Scientist: The target is the Myb/SANT-like DNA-binding domain-containing protein from Merluccius polli.
Target sequence: MATGKRRAMYFNNVELETLMHTYGEYLHVFRKKSNTAAAAKERETAWENIASRVNACSPAGEKRTWQQLKMKYKNIVQTANRKKADSRKTGGGPAPPPLTEAEEP
Starting nanobody, numbered sequentially along the chain: QVQLVESGGGLVQSGDSLRLSCTASGRSIVFLILGWYRQAPGKRRELVADIDFVDFTNYADSVKGRFTISRDNTKDTVYLQMNSLKPEDTAVYYCNAKGEFTGIQYWGKGTQVTVSS

Structure prediction before any mutation:
Amino acid sequence: MATGKRRAMYFNNVELETLMHTYGEYLHVFRKKSNTAAAAKERETAWENIASRVNACSPAGEKRTWQQLKMKYKNIVQTANRKKADSRKTGGGPAPPPLTEAEEP
Amino acid sequence: QVQLVESGGGLVQSGDSLRLSCTASGRSIVFLILGWYRQAPGKRRELVADIDFVDFTNYADSVKGRFTISRDNTKDTVYLQMNSLKPEDTAVYYCNAKGEFTGIQYWGKGTQVTVSS
């Protein structure tokens, strides 16, 4: 029932839940459109904090780099959006914009 | 720890509409599955509708076409618009938040909906 992978990209459910929850706590950072050095450092610090939180919750698991977690986050979001697009008939209200694009009013 | 507070229940006539609201506090709900369940006297609690973090929705067959679930992440709130209400819809309605990957659930205390003929 696991992901079926034994490589570094295998994540358990607690890691995945912690990743998404902690990302949600930093949405105010990730939704900024600024390209300054200060904004880039702020996003990097957020990813480092996400990695620290995820690694703390998985004592028997492999330590994850923030780059691995960022990639996993993008894959989770892409998969969810693809599943919704493939279902088409249900709609479920307005389609959510992509997270990186949605924050522009 | 997520706290969920429902509102909007009440007594209405058959054919009327109601809108239920559930406001969350304690942690972000953006990436949680949010849902409404109901329990009528002497019956098991049943799923009415749920909605995930990309707004993909599921509905019980008994409410399809009459009920609409939606969410507003800026207000940490999930809604259930209930149209064309029937006496069979009479129940306590519970707000639910569930972890997408762990399945850990958080429940509200419920709000009564009563539909008279």
């Amino acid at each position: 029932m696991a992901t079926g992978k034994r490589r570094a990209m295998y994540f358990n459910n607690v890691e995945l839940e912690t990743l998404m929850h902690t990302y949600g706590e930093y949405l105010h950072v990730f939704r900024k459109k600024s390209n300054t050095a200060a904004a880039a450092k702020e996003r990097e610090t957020a990813w480092e904090n996400i990695a620290s939180r995820v690694n703390a919750c998985s004592p028997a698991g492999e330590k994850r780099t923030w780059q691995q977690l960022k990639m996993k986050y993008k894959n989770i979001v892409q998969t969810a959006n693809r599943k919704k697009a493939d279902s088409r008939k249900t709609g479920g209200g307005p389609a959510p914009p992509p997270l990186t694009e949605a924050e522009e009013p | 720890q997520v706290q969920l507070v429902e509102s909007g229940g009440g007594l209405v006539q058959s054919g009327d509409s109601l809108r239920l609201s559930c406001t969350a506090s304690g942690r972000s709900i953006v990436f949680l599955i949010l849902g409404w369940y109901r329990q009528a006297p002497g019956k098991r609690r049943e799923l009415v509708a749920d909605i995930d973090f990309v707004d993909f929705t599921n509905y019980a067959d008994s409410v399809k076409g009459r009920f609409t679930i939606s969410r507003d992440n800026t207000k940490d709130t999930v809604y259930l618009q209930m149209n064309s209400l029937k006496p069979e819809d009479t129940a306590v309605y519970y707000c639910n938040a569930k972890g997408e990957f762990t399945g850990i659930q958080y429940w509200g205390k419920g709000t009564q909906v009563t539909v008279s003929s």
Structures and effects here are all computed: each effect reflects how a structure prediction model scores the interface, and no experiment has confirmed any of them. The first candidate carries p.Asp52Asn, in CDR2 of the binder. Asp52 has no steady contact with the target. What does swapping its acid for a neutral amide do?

Colleague: The change is favored by the calculation, so Asn52 is carried forward and this candidate becomes the current lead. Asn52 has no steady target contact either, though the modelled pose shifts. The change removes a negative charge, but the contacts don't show why that should help, so the cause stays open.

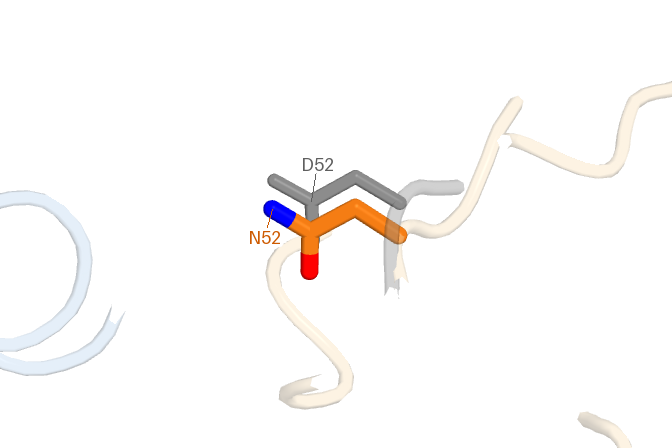
p.Asp52Asn in close-up, with the old side chain in gray and the new one in orange; no target residue, which would be blue, is close enough to be drawn. These views use one predicted model apiece and draw its polar contacts as dashes; the discussion ignores those that don't recur across predictions.

Scientist: Next is p.Phe31Ile, in CDR1. In the current lead, the ring of the binder's Phe31 packs against the target's Met20, Tyr23, Gly24 and Tyr73. Can a branched aliphatic side chain fill that place?

Colleague: It is strongly disfavored by the calculation, and Phe31 stays. With Ile31 the model no longer settles on a reliable placement of the binder, so there are no new contacts to read. A likely reason is the loss of the aromatic ring, which offers a broad surface to a pocket holding two tyrosines.

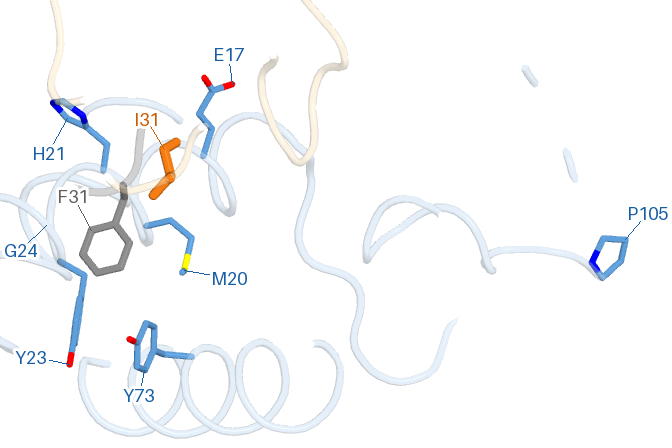
p.Phe31Ile in close-up, with target residues including Met20, Tyr23, Gly24 and Tyr73.

Scientist: The next candidate moves to CDR3 with p.Phe101Met. Phe101 packs on the target's Asn13, Leu16, Glu17 and Ile76, and its backbone hydrogen-bonds to Asn13 and Glu17. Methionine is also greasy, and more flexible. Is that enough?

Colleague: No, the calculation strongly disfavors this one too, and the lead doesn't change. The complex with Met101 isn't predicted with any confidence. Methionine keeps the hydrophobic character, so what is missing is probably the rigid, flat ring that sits among Leu16 and Ile76.

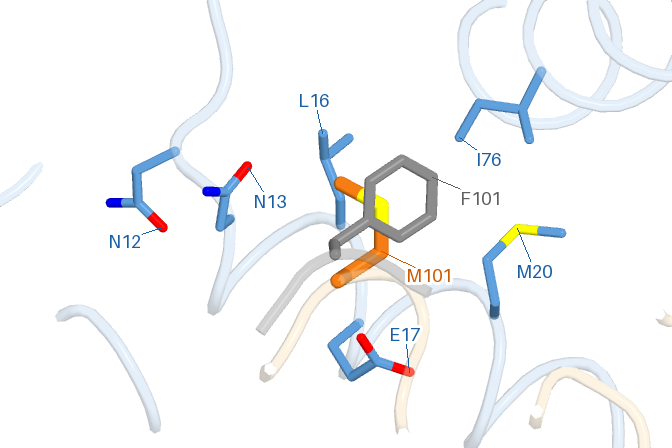
p.Phe101Met laid onto the earlier design's pose, with target residues including Asn13, Leu16, Glu17 and Ile76.

Scientist: Back to position 31 with p.Phe31Val. The residue being replaced is the same phenylalanine, touching Met20, Tyr23, Gly24 and Tyr73 on the target. Does a smaller branched side chain do any better than isoleucine?

Colleague: It is again strongly disfavored by the calculation, so Phe31 remains. This time there is an interface to inspect: Val31 still packs on Met20 but no longer reaches Tyr23, Gly24 or Tyr73. Valine is probably too small, and without a ring, to cover what phenylalanine covers.

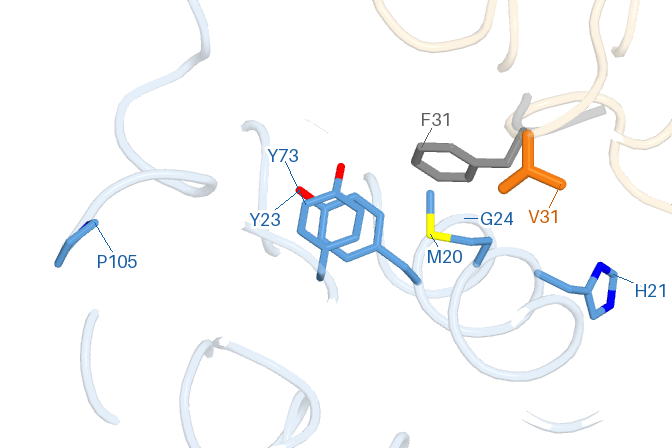
p.Phe31Val in close-up, with target residues including Met20, Tyr23, Gly24 and Tyr73.

Scientist: Now p.Gly99Ile, in CDR3. The binder's Gly99 has no side chain and only grazes the target's Glu17. Might a hydrophobic side chain there add contact?

Colleague: The calculation strongly disfavors it, and Gly99 is kept. No trustworthy pose comes out for Ile99. Glycine gives a loop freedom that a bulky, branched residue takes away, and the added bulk would also sit near a charged residue; either could be the trouble.

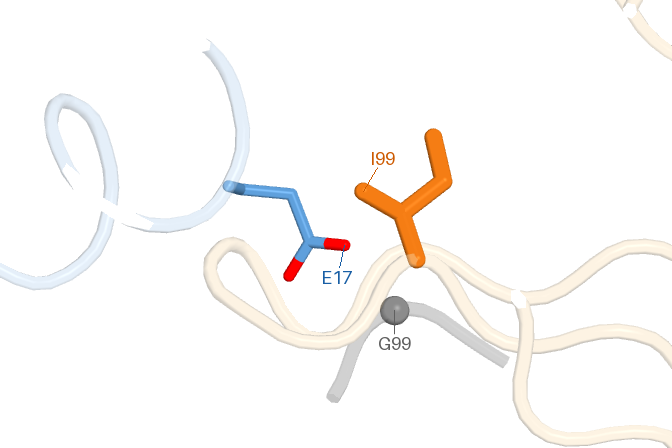
p.Gly99Ile on the lead carrying Asn52, laid onto the earlier design's pose, with the target's Glu17.

Scientist: The neighboring residue is next, with p.Glu100Gln. The binder's Glu100 makes a backbone hydrogen bond to the target's Glu17. What happens when its side chain loses its charge?

Colleague: This change is favored by the calculation. Gln100 joins Asn52 in the current lead. The backbone hydrogen bond to Glu17 is retained, and the new side chain also packs on the target's Leu99. A plausible reason is charge: two acids close together repel, and glutamine removes one of them at nearly the same size.

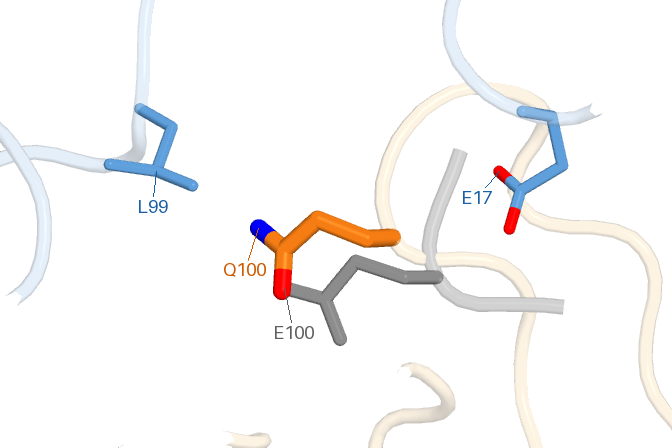
p.Glu100Gln in close-up, with the target's Glu17 and Leu99.

Scientist: With that lead, position 99 comes up again as p.Gly99Asn. The glycine still makes only slight contact with the target's Glu17. Is a small polar side chain easier to accept than isoleucine?

Colleague: Apparently not: the candidate is strongly disfavored by the calculation, and the lead stands. The predicted complex loses its definition, leaving no contacts to interpret. Since a polar and a greasy residue both fare badly here, the likelier problem is having a side chain at all.

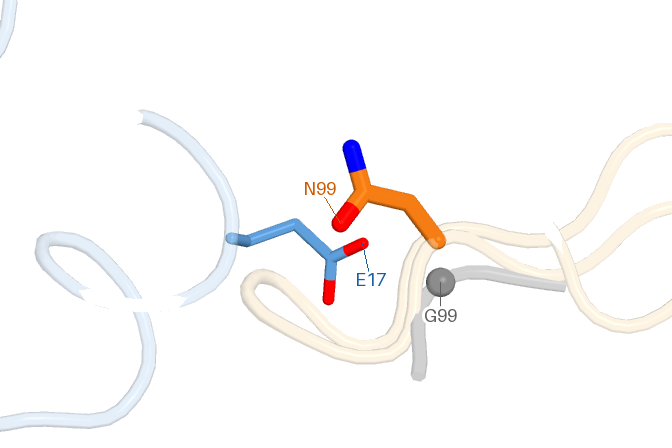
p.Gly99Asn laid onto the earlier design's pose, with the target's Glu17.

Scientist: The next candidate has p.Ser28Pro, in CDR1. The binder's Ser28 lies at the edge of the interface, with only a marginal contact to the target's His21. Does a rigid proline matter there?

Colleague: Hardly: the change is neither favored nor disfavored by the calculation, so it isn't carried forward. Pro28 packs on the target's Glu25, and the binder's neighboring Arg27 gains a hydrogen bond to His21. These gains bring no predicted benefit, perhaps because they lie at the rim.

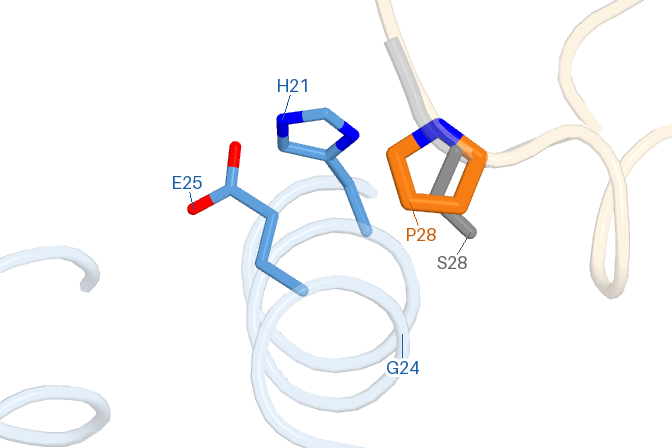
p.Ser28Pro in close-up, with the target's His21, Gly24 and Glu25.

Scientist: In CDR2, the next change is p.Phe53Leu. The binder's Phe53 packs on the target's Met20, Val77, Ala80 and Leu99, an entirely hydrophobic set. Leucine is hydrophobic as well, so is the ring needed?

Colleague: It seems to be, because the candidate is strongly disfavored by the calculation and Phe53 stays in the lead. With Leu53 the model can't place the binder dependably. Leucine has the right polarity but less surface than phenylalanine, which may leave this patch poorly filled.

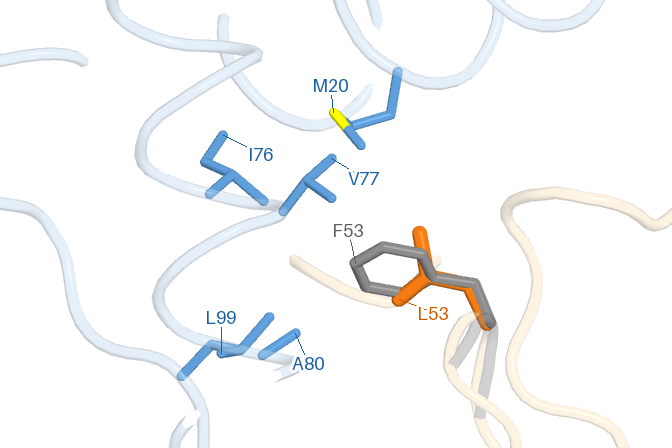
p.Phe53Leu on the lead carrying Gln100, laid onto the earlier design's pose, with target residues including Met20, Val77, Ala80 and Leu99.

Scientist: p.Gly99Ile returns, this time on the lead that has Gln100. The glycine's contact is still just a light one with the target's Glu17. Does the new neighbor change the answer?

Colleague: It doesn't. The change is strongly disfavored by the calculation again, and Gly99 remains. Here the contacts can be read: Ile99 packs on Glu17, and the binder's Arg27 forms a salt bridge with that same residue. In exchange, Gln100 and Phe101 lose their backbone hydrogen bonds to Glu17, and Phe53 loses its packing on Met20. The side chain probably pushes the loop out of the arrangement those bonds need.

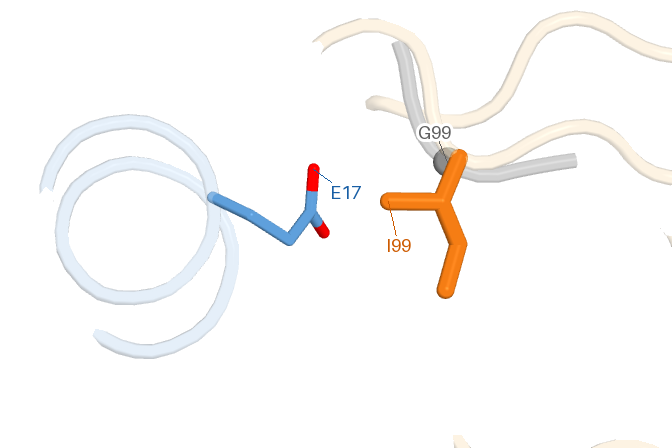
p.Gly99Ile on the lead carrying Gln100, with the target's Glu17.

Scientist: Next, p.Val54Tyr in CDR2. The binder's Val54 packs on the target's Ala80, and its backbone hydrogen-bonds to Lys84. Would a large aromatic residue reach further?

Colleague: The calculation strongly disfavors it, and Val54 is kept. No dependable pose is found for Tyr54. Size is the likely obstacle, as a side chain much bigger than valine may not fit where the backbone lies close to the target's helix.

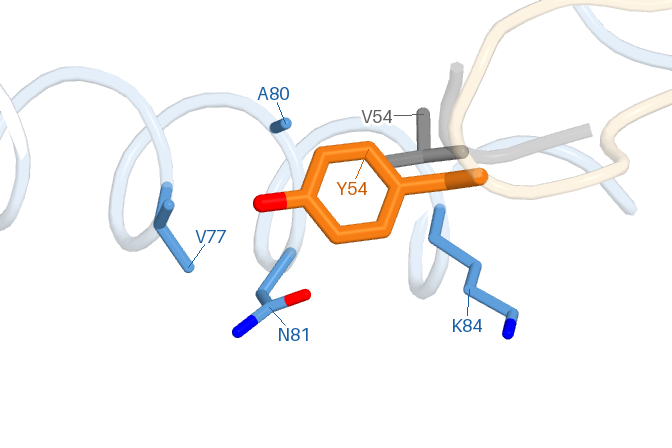
p.Val54Tyr in close-up, with the target's Val77, Ala80, Asn81 and Lys84.

Scientist: Then p.Val54Thr tests the same spot without the bulk. Threonine is nearly the same size and shape as the valine that touches Ala80 and Lys84. Is it tolerated?

Colleague: No, it is strongly disfavored by the calculation as well, so valine stays. Thr54 keeps both the packing on Ala80 and the backbone hydrogen bond to Lys84, but the pose shifts and the binder's Phe53 no longer packs on the target's Val77. The added hydroxyl may suit this greasy spot poorly, though the contacts only partly account for so large an effect.

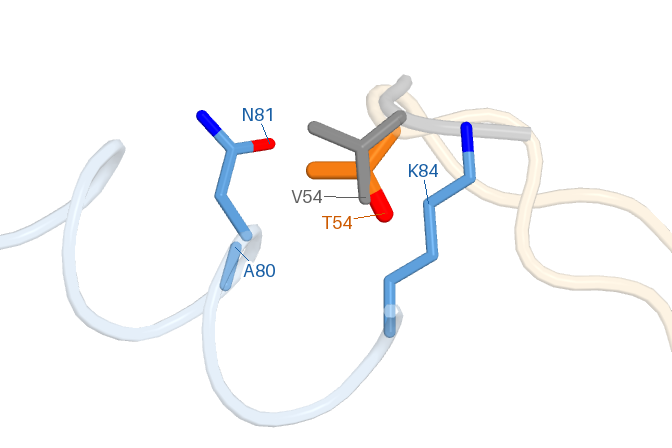
p.Val54Thr in close-up, with the target's Ala80, Asn81 and Lys84.

Scientist: The next candidate has p.Phe101Lys. In the current lead, Phe101 packs on the target's Asn13, Leu16, Glu17, Ile76 and Leu99, with backbone hydrogen bonds to Asn13 and Glu17. Could a positive charge pair with Glu17 instead?

Colleague: Any such pairing doesn't rescue it: the change is strongly disfavored by the calculation, and Phe101 remains. The pose with Lys101 is too uncertain to show contacts. A charged side chain is a poor substitute for a ring among Leu16, Ile76 and Leu99.

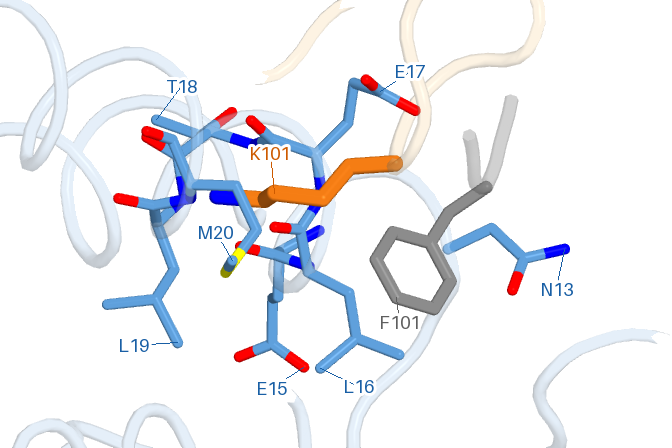
p.Phe101Lys laid onto the earlier design's pose, with target residues including Asn13, Leu16, Glu17 and Met20.

Scientist: Position 100 again, now p.Gln100Tyr. The binder's Gln100 packs on the target's Leu99 and makes the backbone hydrogen bond to Glu17. What does an aromatic ring do there?

Colleague: It is favored by the calculation, and Tyr100 replaces Gln100 in the current lead. The listed contacts are the same, the packing on Leu99 and the backbone hydrogen bond to Glu17. The gain may come from the ring offering Leu99 a larger hydrophobic surface than the amide does.

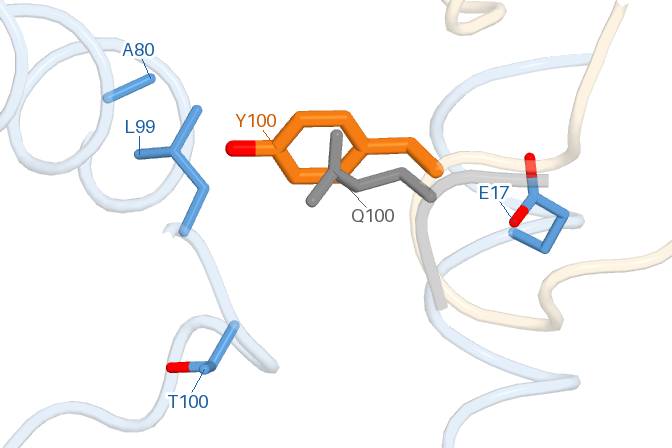
p.Gln100Tyr in close-up, with the target's Glu17, Ala80, Leu99 and Thr100.

Scientist: Two residues along, p.Thr102Asp. The binder's Thr102 packs on the target's Asn13 and Glu17, and its backbone hydrogen-bonds to Glu17. Is an acid acceptable here?

Colleague: The candidate is strongly disfavored by the calculation, and Thr102 is retained. The model gives no firm placement with Asp102. The simplest explanation is repulsion, since the change puts a negative charge beside Glu17.

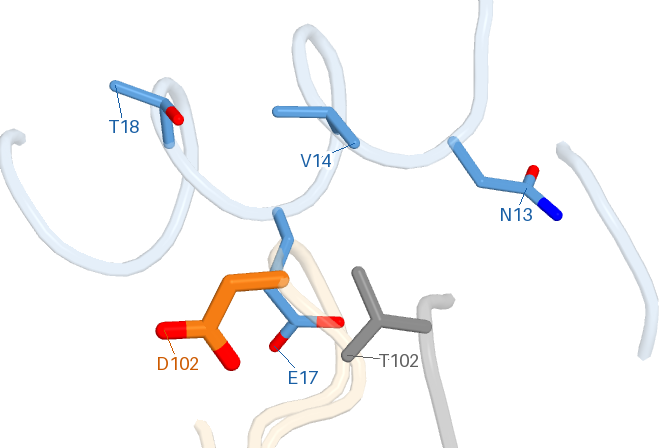
p.Thr102Asp laid onto the earlier design's pose, with the target's Asn13, Val14, Glu17 and Thr18.

Scientist: p.Phe53Leu is tried again, now with Tyr100 in the lead. Phe53 packs on the target's Met20, Val77 and Ala80. Does the new tyrosine make leucine acceptable?

Colleague: It makes no difference to the verdict: strongly disfavored by the calculation, with Phe53 kept. Once more the pose can't be trusted. Leucine's smaller, ringless side chain remains the likely weakness.

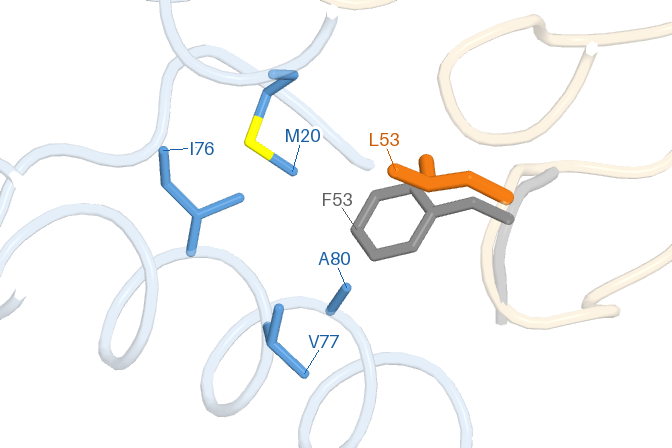
p.Phe53Leu on the lead carrying Tyr100, laid onto the earlier design's pose, with the target's Met20, Ile76, Val77 and Ala80.

Scientist: And p.Tyr100Lys? The binder's Tyr100 packs on the target's Leu99, with its backbone bonded to Glu17. A lysine would bring a charge opposite to that of Glu17.

Colleague: That is strongly disfavored by the calculation, so Tyr100 stays. Lys100 keeps the backbone hydrogen bond, but the pose shifts and the packing on Leu99 disappears. Losing that hydrophobic contact probably costs more than the opposite charge returns.

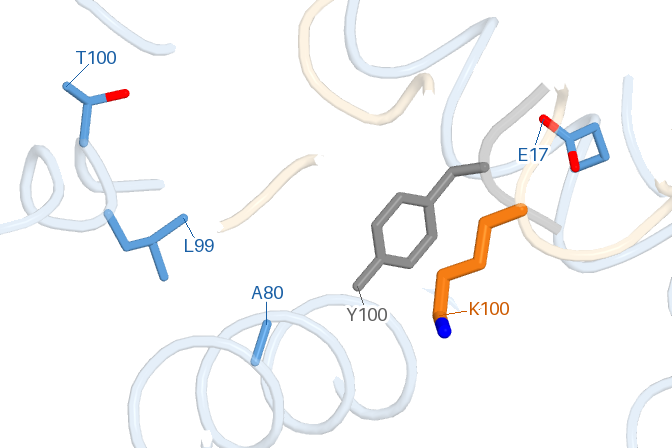
p.Tyr100Lys in close-up, with the target's Glu17, Ala80, Leu99 and Thr100.

Scientist: Which design is the overall best, and how does it compare with the start?

Colleague: It is the current lead, which differs from the start by p.Asp52Asn/p.Glu100Tyr, the tyrosine having arrived by way of glutamine. Together these changes are strongly favored by the calculation over the starting design.
Final design: QVQLVESGGGLVQSGDSLRLSCTASGRSIVFLILGWYRQAPGKRRELVADINFVDFTNYADSVKGRFTISRDNTKDTVYLQMNSLKPEDTAVYYCNAKGYFTGIQYWGKGTQVTVSS

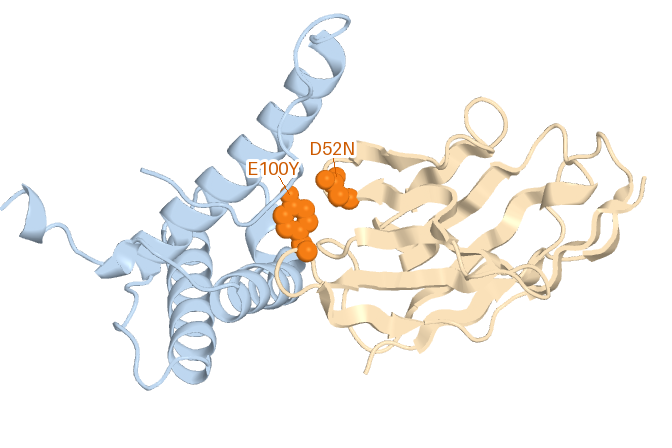
The whole final complex, with the target in pale blue, the binder in pale orange and the side chains that differ from the start as orange spheres.

Scientist: So what does this target want from a binder?

Colleague: The predictions favor aromatic rings set into a greasy groove between the target's helices. Phe31, Phe53 and Phe101 carry much of the modelled interface, and none gives way to the aliphatic residues tried; lysine fails at 101 as well. Position 54 favors valine, with both a bulky tyrosine and a polar threonine disfavored.

Around the target's Glu17, the predictions favor a CDR3 that stays close through its backbone. Gly99 is best left without a side chain. Position 100 favors a neutral residue that can lie on Leu99, with tyrosine ahead of glutamine, while glutamate and lysine both do worse. At 102, threonine is preferred to an acid.

Asn52 is also favored, for reasons the contacts don't reveal, and position 28 seems indifferent to proline. Arg27, Val30 and Phe56 touch the target too, but no change tests them, so their importance is unknown. The things to avoid are trimming the rings, filling the glycine, and placing negative charge next to Glu17.